The target was a DUF4325 domain-containing protein from the Patescibacteria group.

Target sequence: MNLELKKFGTMLISRPAGREAWLAARAYTLPQSLRGQIVVDFSGVAVLAPSWADEFLTKLVEKYGKEAVSFAHTENPSVLATLKTLRLT

Starting antibody Fv, numbered sequentially along each chain: VH: EVQLVQSGAEVKKPGESLKISCKGSGYTSTNPHIGWVRQMPGKGLEWMGYIDINKGETRYSEKFKVQVTISADKSISTAYLQWSSLKASDTAMYYCARDDDDDDDSDALAVWGQGTLVTVSS VL: DIVMTQTPLSLSVTPGQPASISCRSSQSLDEGDAIIQLHWYLQKPGQSPQLLIYEVSNRASGVPDRFSGSGSGTDFTLKISRVEAEDVGVYYCMQAYKFPFTFGQGTKVEIK

In silico complex, binder last:
């Protein structure tokens, strides 16, 4: 499935907002089955902070496994830096 | 009726290779996943990993990632579990199992093969 | 990995009496998901495991209504309202909430 992070906003910066986004994604967006692949799409994201990503992306990889999660449209420098800081690449 | 039919029991020596099979029949799922489960003698069930037969994509429990290879032949609806060099500790019953695609939200193992006993002894 | 702990490990039951098996997870299996991926299997003597209960409380096809499942969070229970001779075997819980899937160690049910 393709998971568009811009649905949660273009400024993904606070831990509370990341936690809310994670709970919303699990309730309404993410597959209930661990089968298959998830592509995280960063198109339209202006800023991604490690604290937001730690509440969302870290938990996503922990739940589905790193082999099931991939990242697309990561050209934005804040996205690249955040993914590197959290060791998600 | 959905069935998983596994290859027969194997008696092997340490260091030998082995490939056991799990053939699906009576099933027309568009995206079937076949899992492998180990049961050591007198022990419980351990989930090893699975394959998406259609895409050939595999995922392993970390414990088994370097011990076995999971593969498939889509044209005959068959999944495989393979060792390049067996150890005595690989002696176990091996089951294949799959979900029921009629419930796309569940990862429950709804259909099980009959098991393949692998015995590895000097 | 999520550790699944079953109690008791062995249970000897007089026919017609109830039985209860507990399954406890090392992490909550319920973080606001619509589905709780906790499943129960029965392995009868000399047979493959079979799906008994899926998603905590749903009976698999052909499973008698004397079997019921309940629970949330970290605590789950399988109940048999009246144990019959055909119910002997080893019962396993399994979580599919986080990769990889993990089983409990099993509960052997025997008839007195």
């Amino acid at each position: 499935m393709n998971l568009e992070l811009k649905k949660f906003g273009t400024m993904l910066i606070s831990r509370p907002a990341g936690r809310e986004a994670w709970l919303a994604a699990r309730a309404y967006t993410l597959p209930q089955s661990l089968r298959g692949q998830i592509v995280v799409d960063f198109s339209g994201v202006a800023v991604l902070a490690p604290s937001w990503a730690d509440e969302f992306l870290t938990k996503l990889v922990e739940k589905y496994g790193k082999e099931a999660v991939s990242f697309a449209h990561t050209e934005n420098p804040s996205v690249l830096a955040t993914l590197k800081t959290l060791r998600l690449t | 009726e959905v069935q998983l039919v596994q290859s027969g029991a194997e008696v092997k020596k340490p260091g030998e290779s082995l490939k056991i099979s799990c053939k699906g029949s009576g099933y027309t799922s568009t995206n079937p996943h076949i899992g492998w489960v180990r049961q050591m003698p007198g022990k419980g069930l351990e989930w090893m990993g699975y394959i998406d037969i259609n895409k050939g994509e595999t995922r392993y429990s970390e414990k088994f990632k370097v011990q076995v290879t999971i593969s498939a032949d889509k044209s005959i609806s068959t999944a495989y579990l393979q060792w390049s060099s067996l150890k005595a500790s690989d002696t176990a019953m091996y089951y294949c199992a799959r979900d029921d695609d009629d419930d796309d939200d569940s990862d429950a193992l709804a259909v099980w093969g009959q098991g393949t006993l692998v015995t590895v002894s000097s | 990995d999520i550790v699944m702990t079953q109690t008791p490990l062995s249970l000897s039951v007089t026919p017609g009496q109830p039985a209860s098996i507990s399954c406890r997870s090392s992490q909550s299996l319920d973080e606001g998901d619509a589905i709780i991926q906790l499943h129960w299997y029965l392995q009868k003597p000399g047979q493959s495991p079979q799906l008994l209960i899926y998603e905590v409380s749903n009976r698999a096809s052909g499973v008698p209504d004397r079997f019921s499942g309940s629970g949330s969070g970290t605590d789950f229970t399988l109940k048999i309202s009246r144990v019959e001779a055909e119910d002997v075997g080893v019962y396993y819980c399994m979580q599919a909430y986080k990769f990889p899937f993990t089983f409990g160690q099993g509960t052997k049910v025997e008839i007195k």

All structures and effects on binding described here were predicted by computation, and none was measured.

The first variant carried heavy-chain S106A in CDR-H3, where the serine's backbone had hydrogen-bonded to target R35. Following this mutation, the antibody was predicted to bind more weakly than the starting design, which remained the template. No reliable binding mode emerged. Alanine retains the same backbone groups, so the serine hydroxyl may have helped to shape the loop.

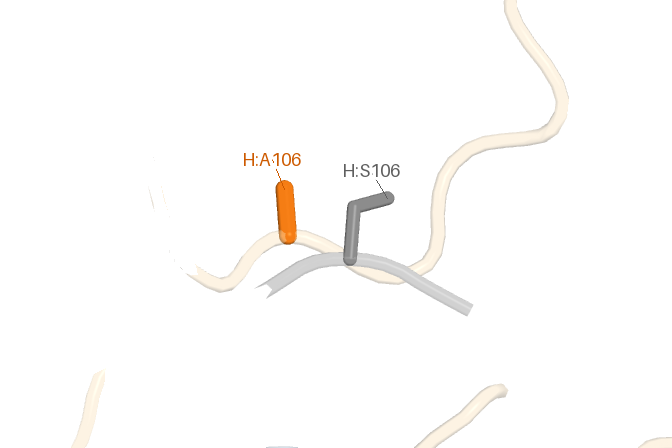
Heavy-chain S106A, with the old side chain gray and the new one orange; target residues, blue in close-ups, are too distant to appear here. Each close-up shows one of several predicted models, with close polar atoms joined by dashes; a bond that most other predictions lack is treated as absent in the text.

Light-chain D33E and I35T came together in CDR-L1. D33 had formed a salt bridge with target R26, and I35 had rested against target Q32. The double mutant was expected to bind much as the template did, and was not kept. E33 preserved the salt bridge and also lay against R26, while T35 hydrogen-bonded to Q32. Gains and losses probably balanced, since hydrogen bonds from heavy-chain D104 and light-chain Q37 disappeared.

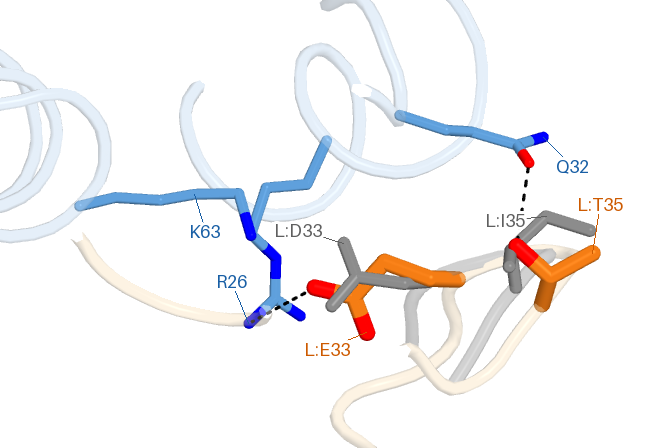
Light-chain D33E and I35T beside target R26, Q32 and K63.

Heavy-chain D104H was paired with light-chain F99W. The backbone of D104 had hydrogen-bonded to target R35, while F99, in CDR-L3, had shared a backbone hydrogen bond with target K63 and leaned on target Y64 and G65. With these mutations made, binding was likely to be poorer. The complex could not be modelled with confidence, leaving both the larger ring and the lost negative charge as possible causes.

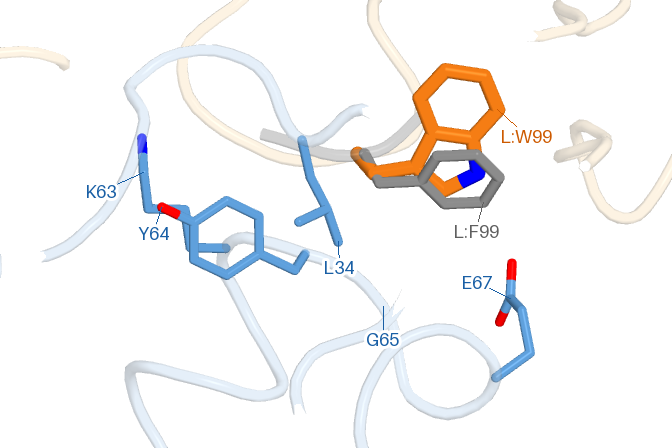
Light-chain F99W among target L34, K63, Y64, G65 and E67.

Another variant combined heavy-chain H33Y with light-chain E31H. H33, in CDR-H1, had packed against target R35, and E31, in CDR-L1, had held target R26 through a salt bridge and a backbone hydrogen bond. Predicted affinity for the target worsened, and the antibody's placement became uncertain. Removing an acid beside an arginine was a plausible cause, although the pairing did not separate the two mutations.

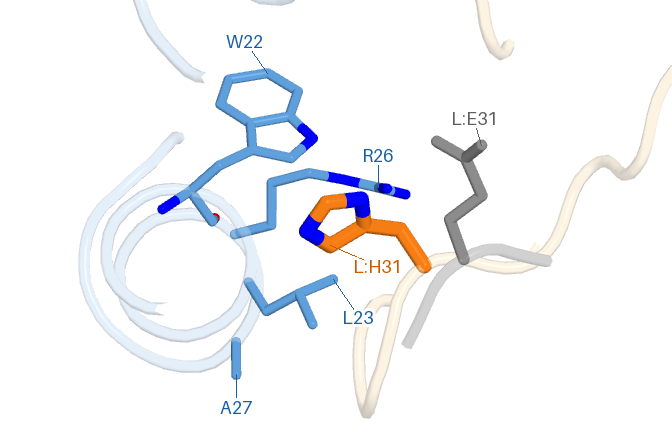
Light-chain E31H, overlaid on the template's pose, with target W22, L23, R26 and A27.

Heavy-chain D105G removed a CDR-H3 side chain at a position in contact with target Q32. Swapping in glycine was predicted to leave the antibody a weaker binder. There was no dependable model of the new contacts, but glycine allows more backbone motion and may have loosened a loop whose neighbouring residues engaged target R35.

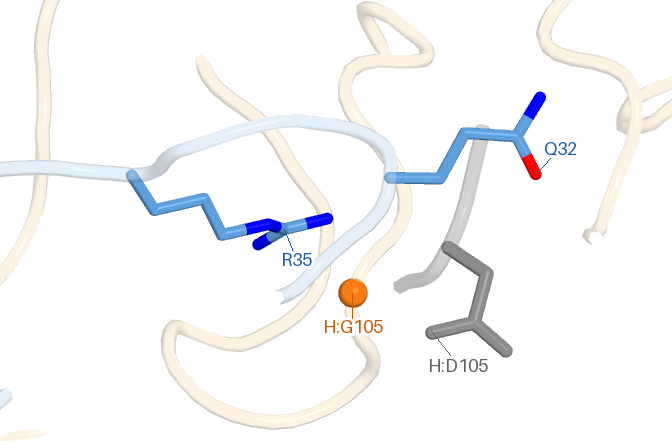
Heavy-chain D105G near target Q32 and R35.

Light-chain Y97E placed an acid in CDR-L3, where tyrosine had hydrogen-bonded to target K63 through its backbone. Following this mutation, computed binding was about as strong as before, and the template stayed unchanged. E97 kept that bond and added salt bridges to target R26 and K63. These may have been offset by the cost of stripping water from the charges, or by the contacts lost between heavy-chain D104 and target R35 and between light-chain F99 and target G65.

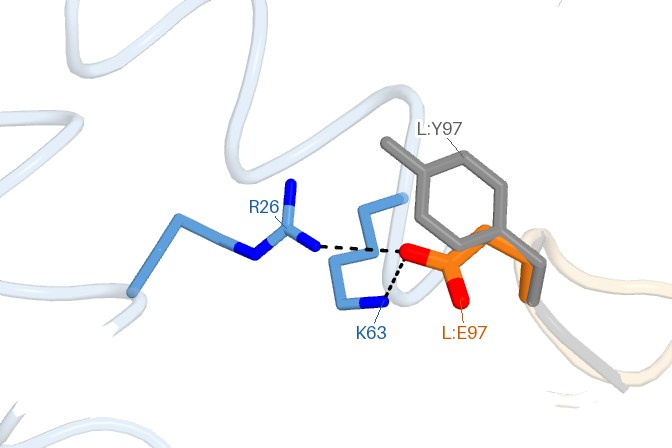
Light-chain Y97E with target R26 and K63.

Heavy-chain D105Y put an aromatic ring in place of the aspartate that had touched target Q32. The mutant was expected to bind less avidly than the template, and it yielded no trustworthy complex. Since both glycine and tyrosine fared poorly here, the loop probably depended on aspartate's charge or compact polar shape.

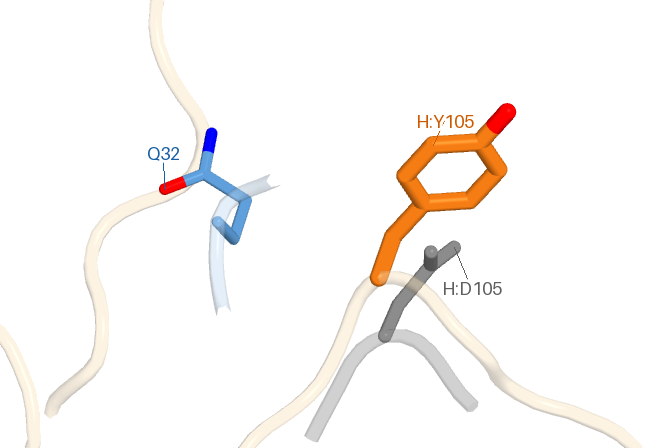
Heavy-chain D105Y beside target Q32.

Light-chain G32D added a side chain in CDR-L1, where glycine had only grazed target R26. With aspartate there, binding was likely to be poorer, and no clear binding mode was found. An acid near an arginine can form a salt bridge, but this loop may have needed glycine's small size or unusual backbone angles.

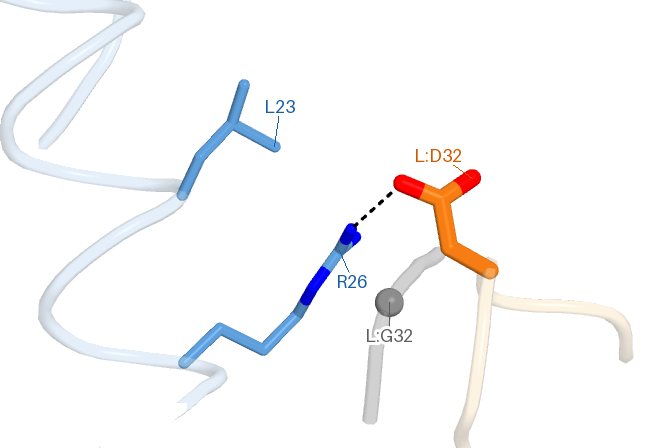
Light-chain G32D near target L23 and R26.

Heavy-chain R59S was combined with light-chain I35T. From CDR-H2, R59 had hydrogen-bonded to the backbones of target L34 and Y64 and packed against target A68, while I35 had contacted target Q32. Modelled affinity fell, and the new contacts could not be assigned. I35T had been tolerated alongside light-chain D33E, so suspicion fell on serine's inability to match arginine's reach, though R59S was not tested alone.

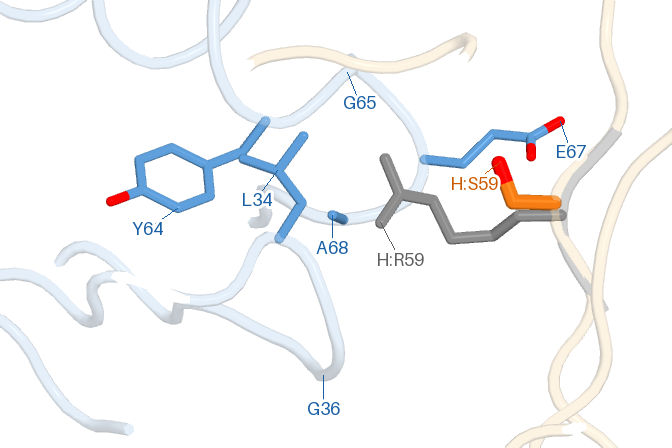
Heavy-chain R59S, overlaid on the template's pose, with target L34, Y64, E67 and A68.

Light-chain A34G trimmed a CDR-L1 residue that had made only glancing contact with target Q32. Swapping in glycine left a weaker predicted binder with no well-defined placement. So faint a contact did not explain the result, and added loop flexibility was one possibility.

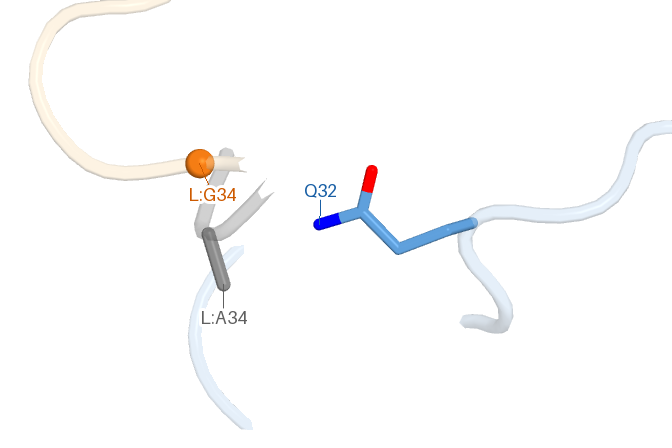
Light-chain A34G beside target Q32.

Heavy-chain H33Y was next paired with light-chain Y97D. The histidine had lain against target R35, and the backbone of Y97 had bonded to target K63. Following these mutations, the antibody was predicted to bind far more strongly, and this variant became the template. Y33 still packed against R35, now joined by heavy-chain Y50. D97 retained the backbone bond and formed salt bridges with target R26 and K63.

An aromatic face suits arginine's flat guanidinium group, and a short acid suits a site between two basic residues. Yet light-chain Y97E had formed the same bridges without benefit, and heavy-chain H33Y had appeared in a poorer variant. The gain could therefore have come from either mutation or from their combination.

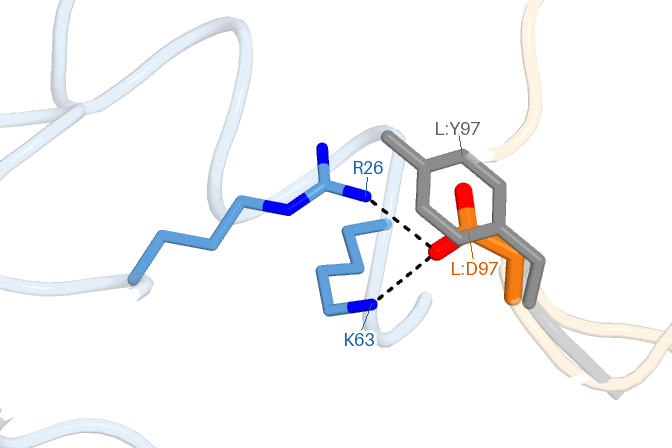
Light-chain Y97D with target R26 and K63.

Heavy-chain E57F altered a CDR-H2 residue that had scarcely reached target Q37. The mutant was expected to bind about as well as the new template, and was not carried forward. Phenylalanine packed against Q37 and heavy-chain Y33 gained a hydrogen bond to the backbone of target R35, but heavy-chain Y50 lost its bond to the backbone of target G36. The exchange appeared roughly even.

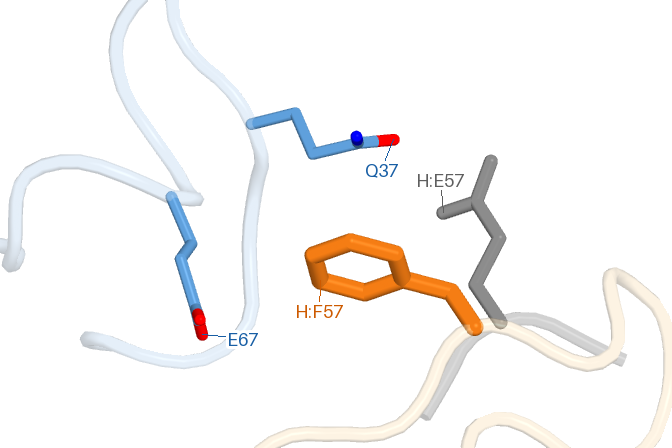
Heavy-chain E57F near target Q37 and E67.

Heavy-chain D99W and D107Q replaced two CDR-H3 acids that had each formed a salt bridge with target R35. D107 had also hydrogen-bonded to target S33 and the backbone of target L34. With both mutations made, binding was likely to be poorer. W99 lay against R35 and Q107 hydrogen-bonded to it, but both salt bridges were gone, as were the bond to S33 and the one from heavy-chain S106 to R35. Neutral contacts seemed an inadequate substitute for charge pairing.

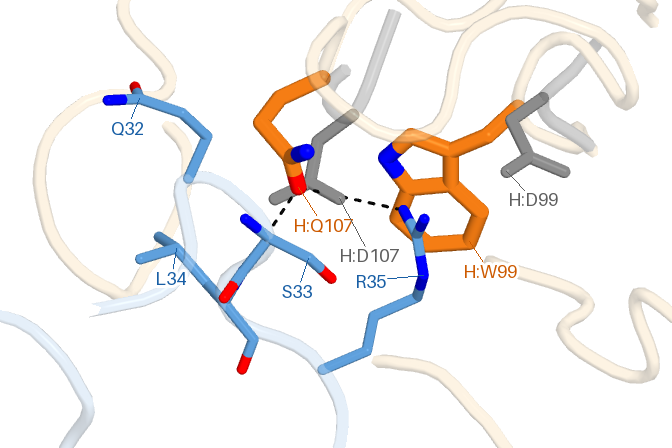
Heavy-chain D99W and D107Q with target Q32, S33, L34 and R35.

Light-chain F101P changed a CDR-L3 residue that had packed against target L34. Predicted affinity improved greatly, and the variant became the template. Proline maintained the contact with L34, which light-chain F99 now also touched, and light-chain A34 settled against target R26. Heavy-chain D99 and D105 gave up packing against target R35 and Q32, respectively. The smaller, more rigid residue may have steadied CDR-L3 and let the light chain fit more closely.

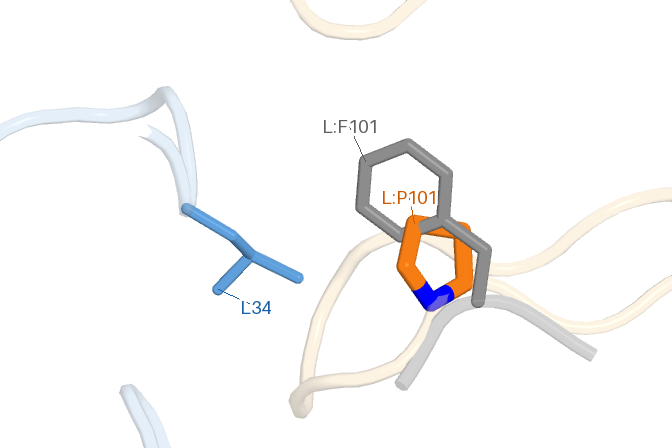
Light-chain F101P beside target L34.

Light-chain D33Q and F99R were made together. In this template, D33 had hydrogen-bonded to target Y28, while F99 had rested on target L34 and Y64 and shared a backbone bond with target K63. Swapping in this pair was predicted to leave a far weaker binder, for which no convincing complex emerged. Arginine may have been ill suited to a hydrophobic patch beside a lysine, although a contribution from D33Q could not be excluded.

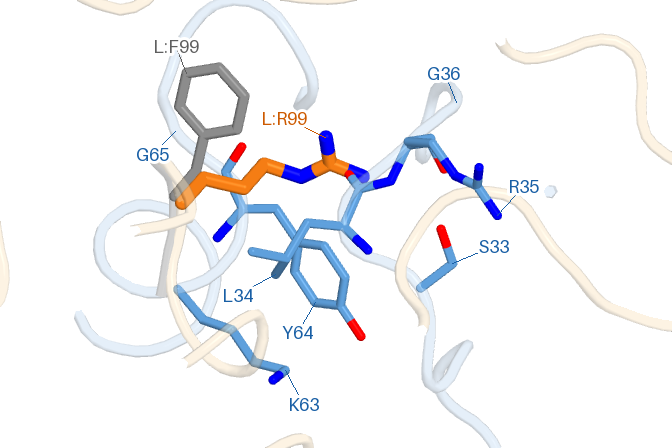
Light-chain F99R, overlaid on the template's pose, with target residues including L34, K63 and Y64.

Heavy-chain D99I exchanged one of the acids paired with target R35 for a branched hydrophobic residue. Following this mutation, the antibody was computed to bind more weakly. Isoleucine touched R35 but could form no salt bridge, and packing was also lost between heavy-chain R59 and target A68 and between light-chain E31 and target L23. Together with the variant containing D99W, this suggested that the position needed negative charge more than bulk.

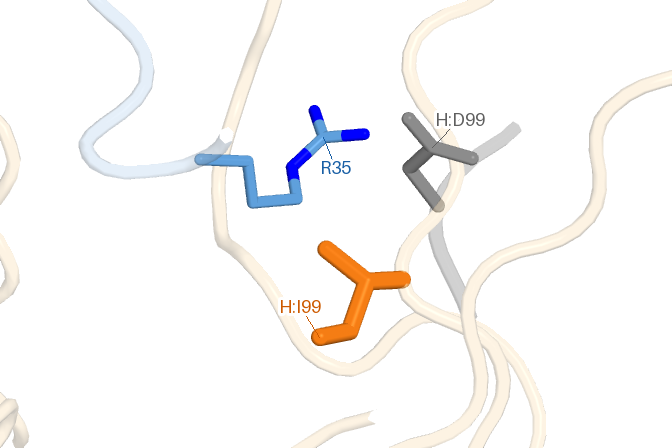
Heavy-chain D99I beside target R35.

Heavy-chain E57A and D104S removed two peripheral acids. E57 had only brushed target Q37, and D104 had no persistent target contact in this template. The double mutant was expected to bind less avidly. A57 made no lasting contact and S104 just reached target R35, while heavy-chain Y50 lost its bond to target G36 and light-chain F99 lost contact with target L34. The mutated residues' own contacts explained little, so the effect may have come through loop shape or overall charge.

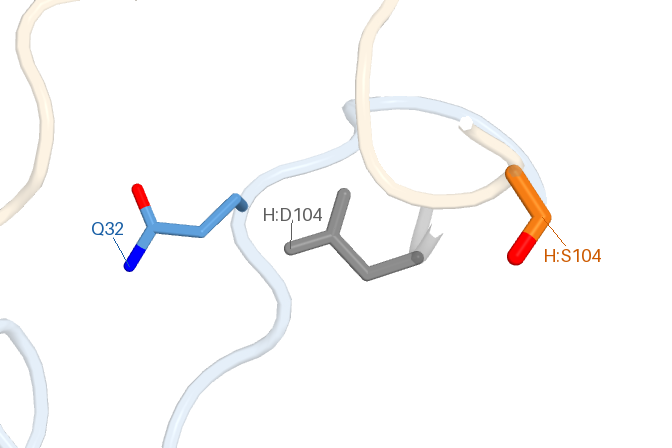
Heavy-chain D104S near target Q32.

The best design overall carried heavy-chain H33Y with light-chain Y97D and F101P. Its interface was modelled with confidence, and it was predicted to bind far better than the starting antibody.

Final sequence: VH: EVQLVQSGAEVKKPGESLKISCKGSGYTSTNPYIGWVRQMPGKGLEWMGYIDINKGETRYSEKFKVQVTISADKSISTAYLQWSSLKASDTAMYYCARDDDDDDDSDALAVWGQGTLVTVSS VL: DIVMTQTPLSLSVTPGQPASISCRSSQSLDEGDAIIQLHWYLQKPGQSPQLLIYEVSNRASGVPDRFSGSGSGTDFTLKISRVEAEDVGVYYCMQADKFPPTFGQGTKVEIK

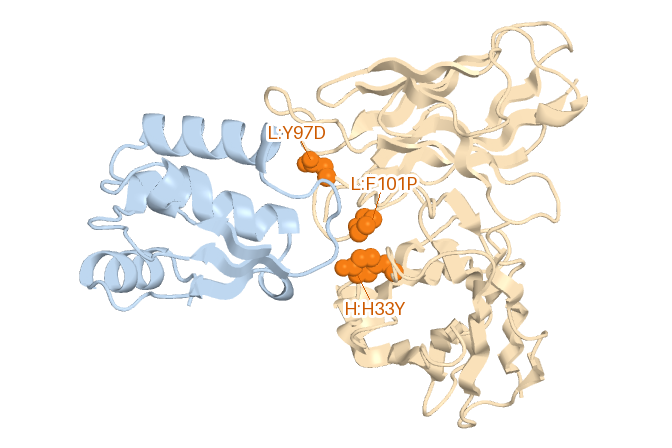
The whole final complex, with the target pale blue, the antibody pale orange and the side chains that differ from the start shown as orange spheres.

Taken together, the predictions favored a binder that met this target's basic residues with well-placed acids. Target R35 was paired with heavy-chain D99 and D107 and flanked by the aromatic rings of heavy-chain Y33 and Y50. Light-chain D97 bridged target R26 and K63, while light-chain E31 engaged target R19 and R26. Basic side chains belonged opposite the target's acids: heavy-chain R59 and K65 at target E67, and light-chain K98 at target E62. Around target L34 and Y64, the preferred surface was hydrophobic, with phenylalanine at light-chain position 99 and a compact proline at 101, the only mutation to give a large predicted gain by itself.

The predictions argued against stripping acids from CDR-H3 and against disturbing heavy-chain D105 and S106 or light-chain G32 and A34, which probably supported loop shape. Less directly, because the evidence came from paired mutations, they also disfavored shortening heavy-chain R59, removing the charge of light-chain E31, or putting tryptophan or arginine at light-chain position 99.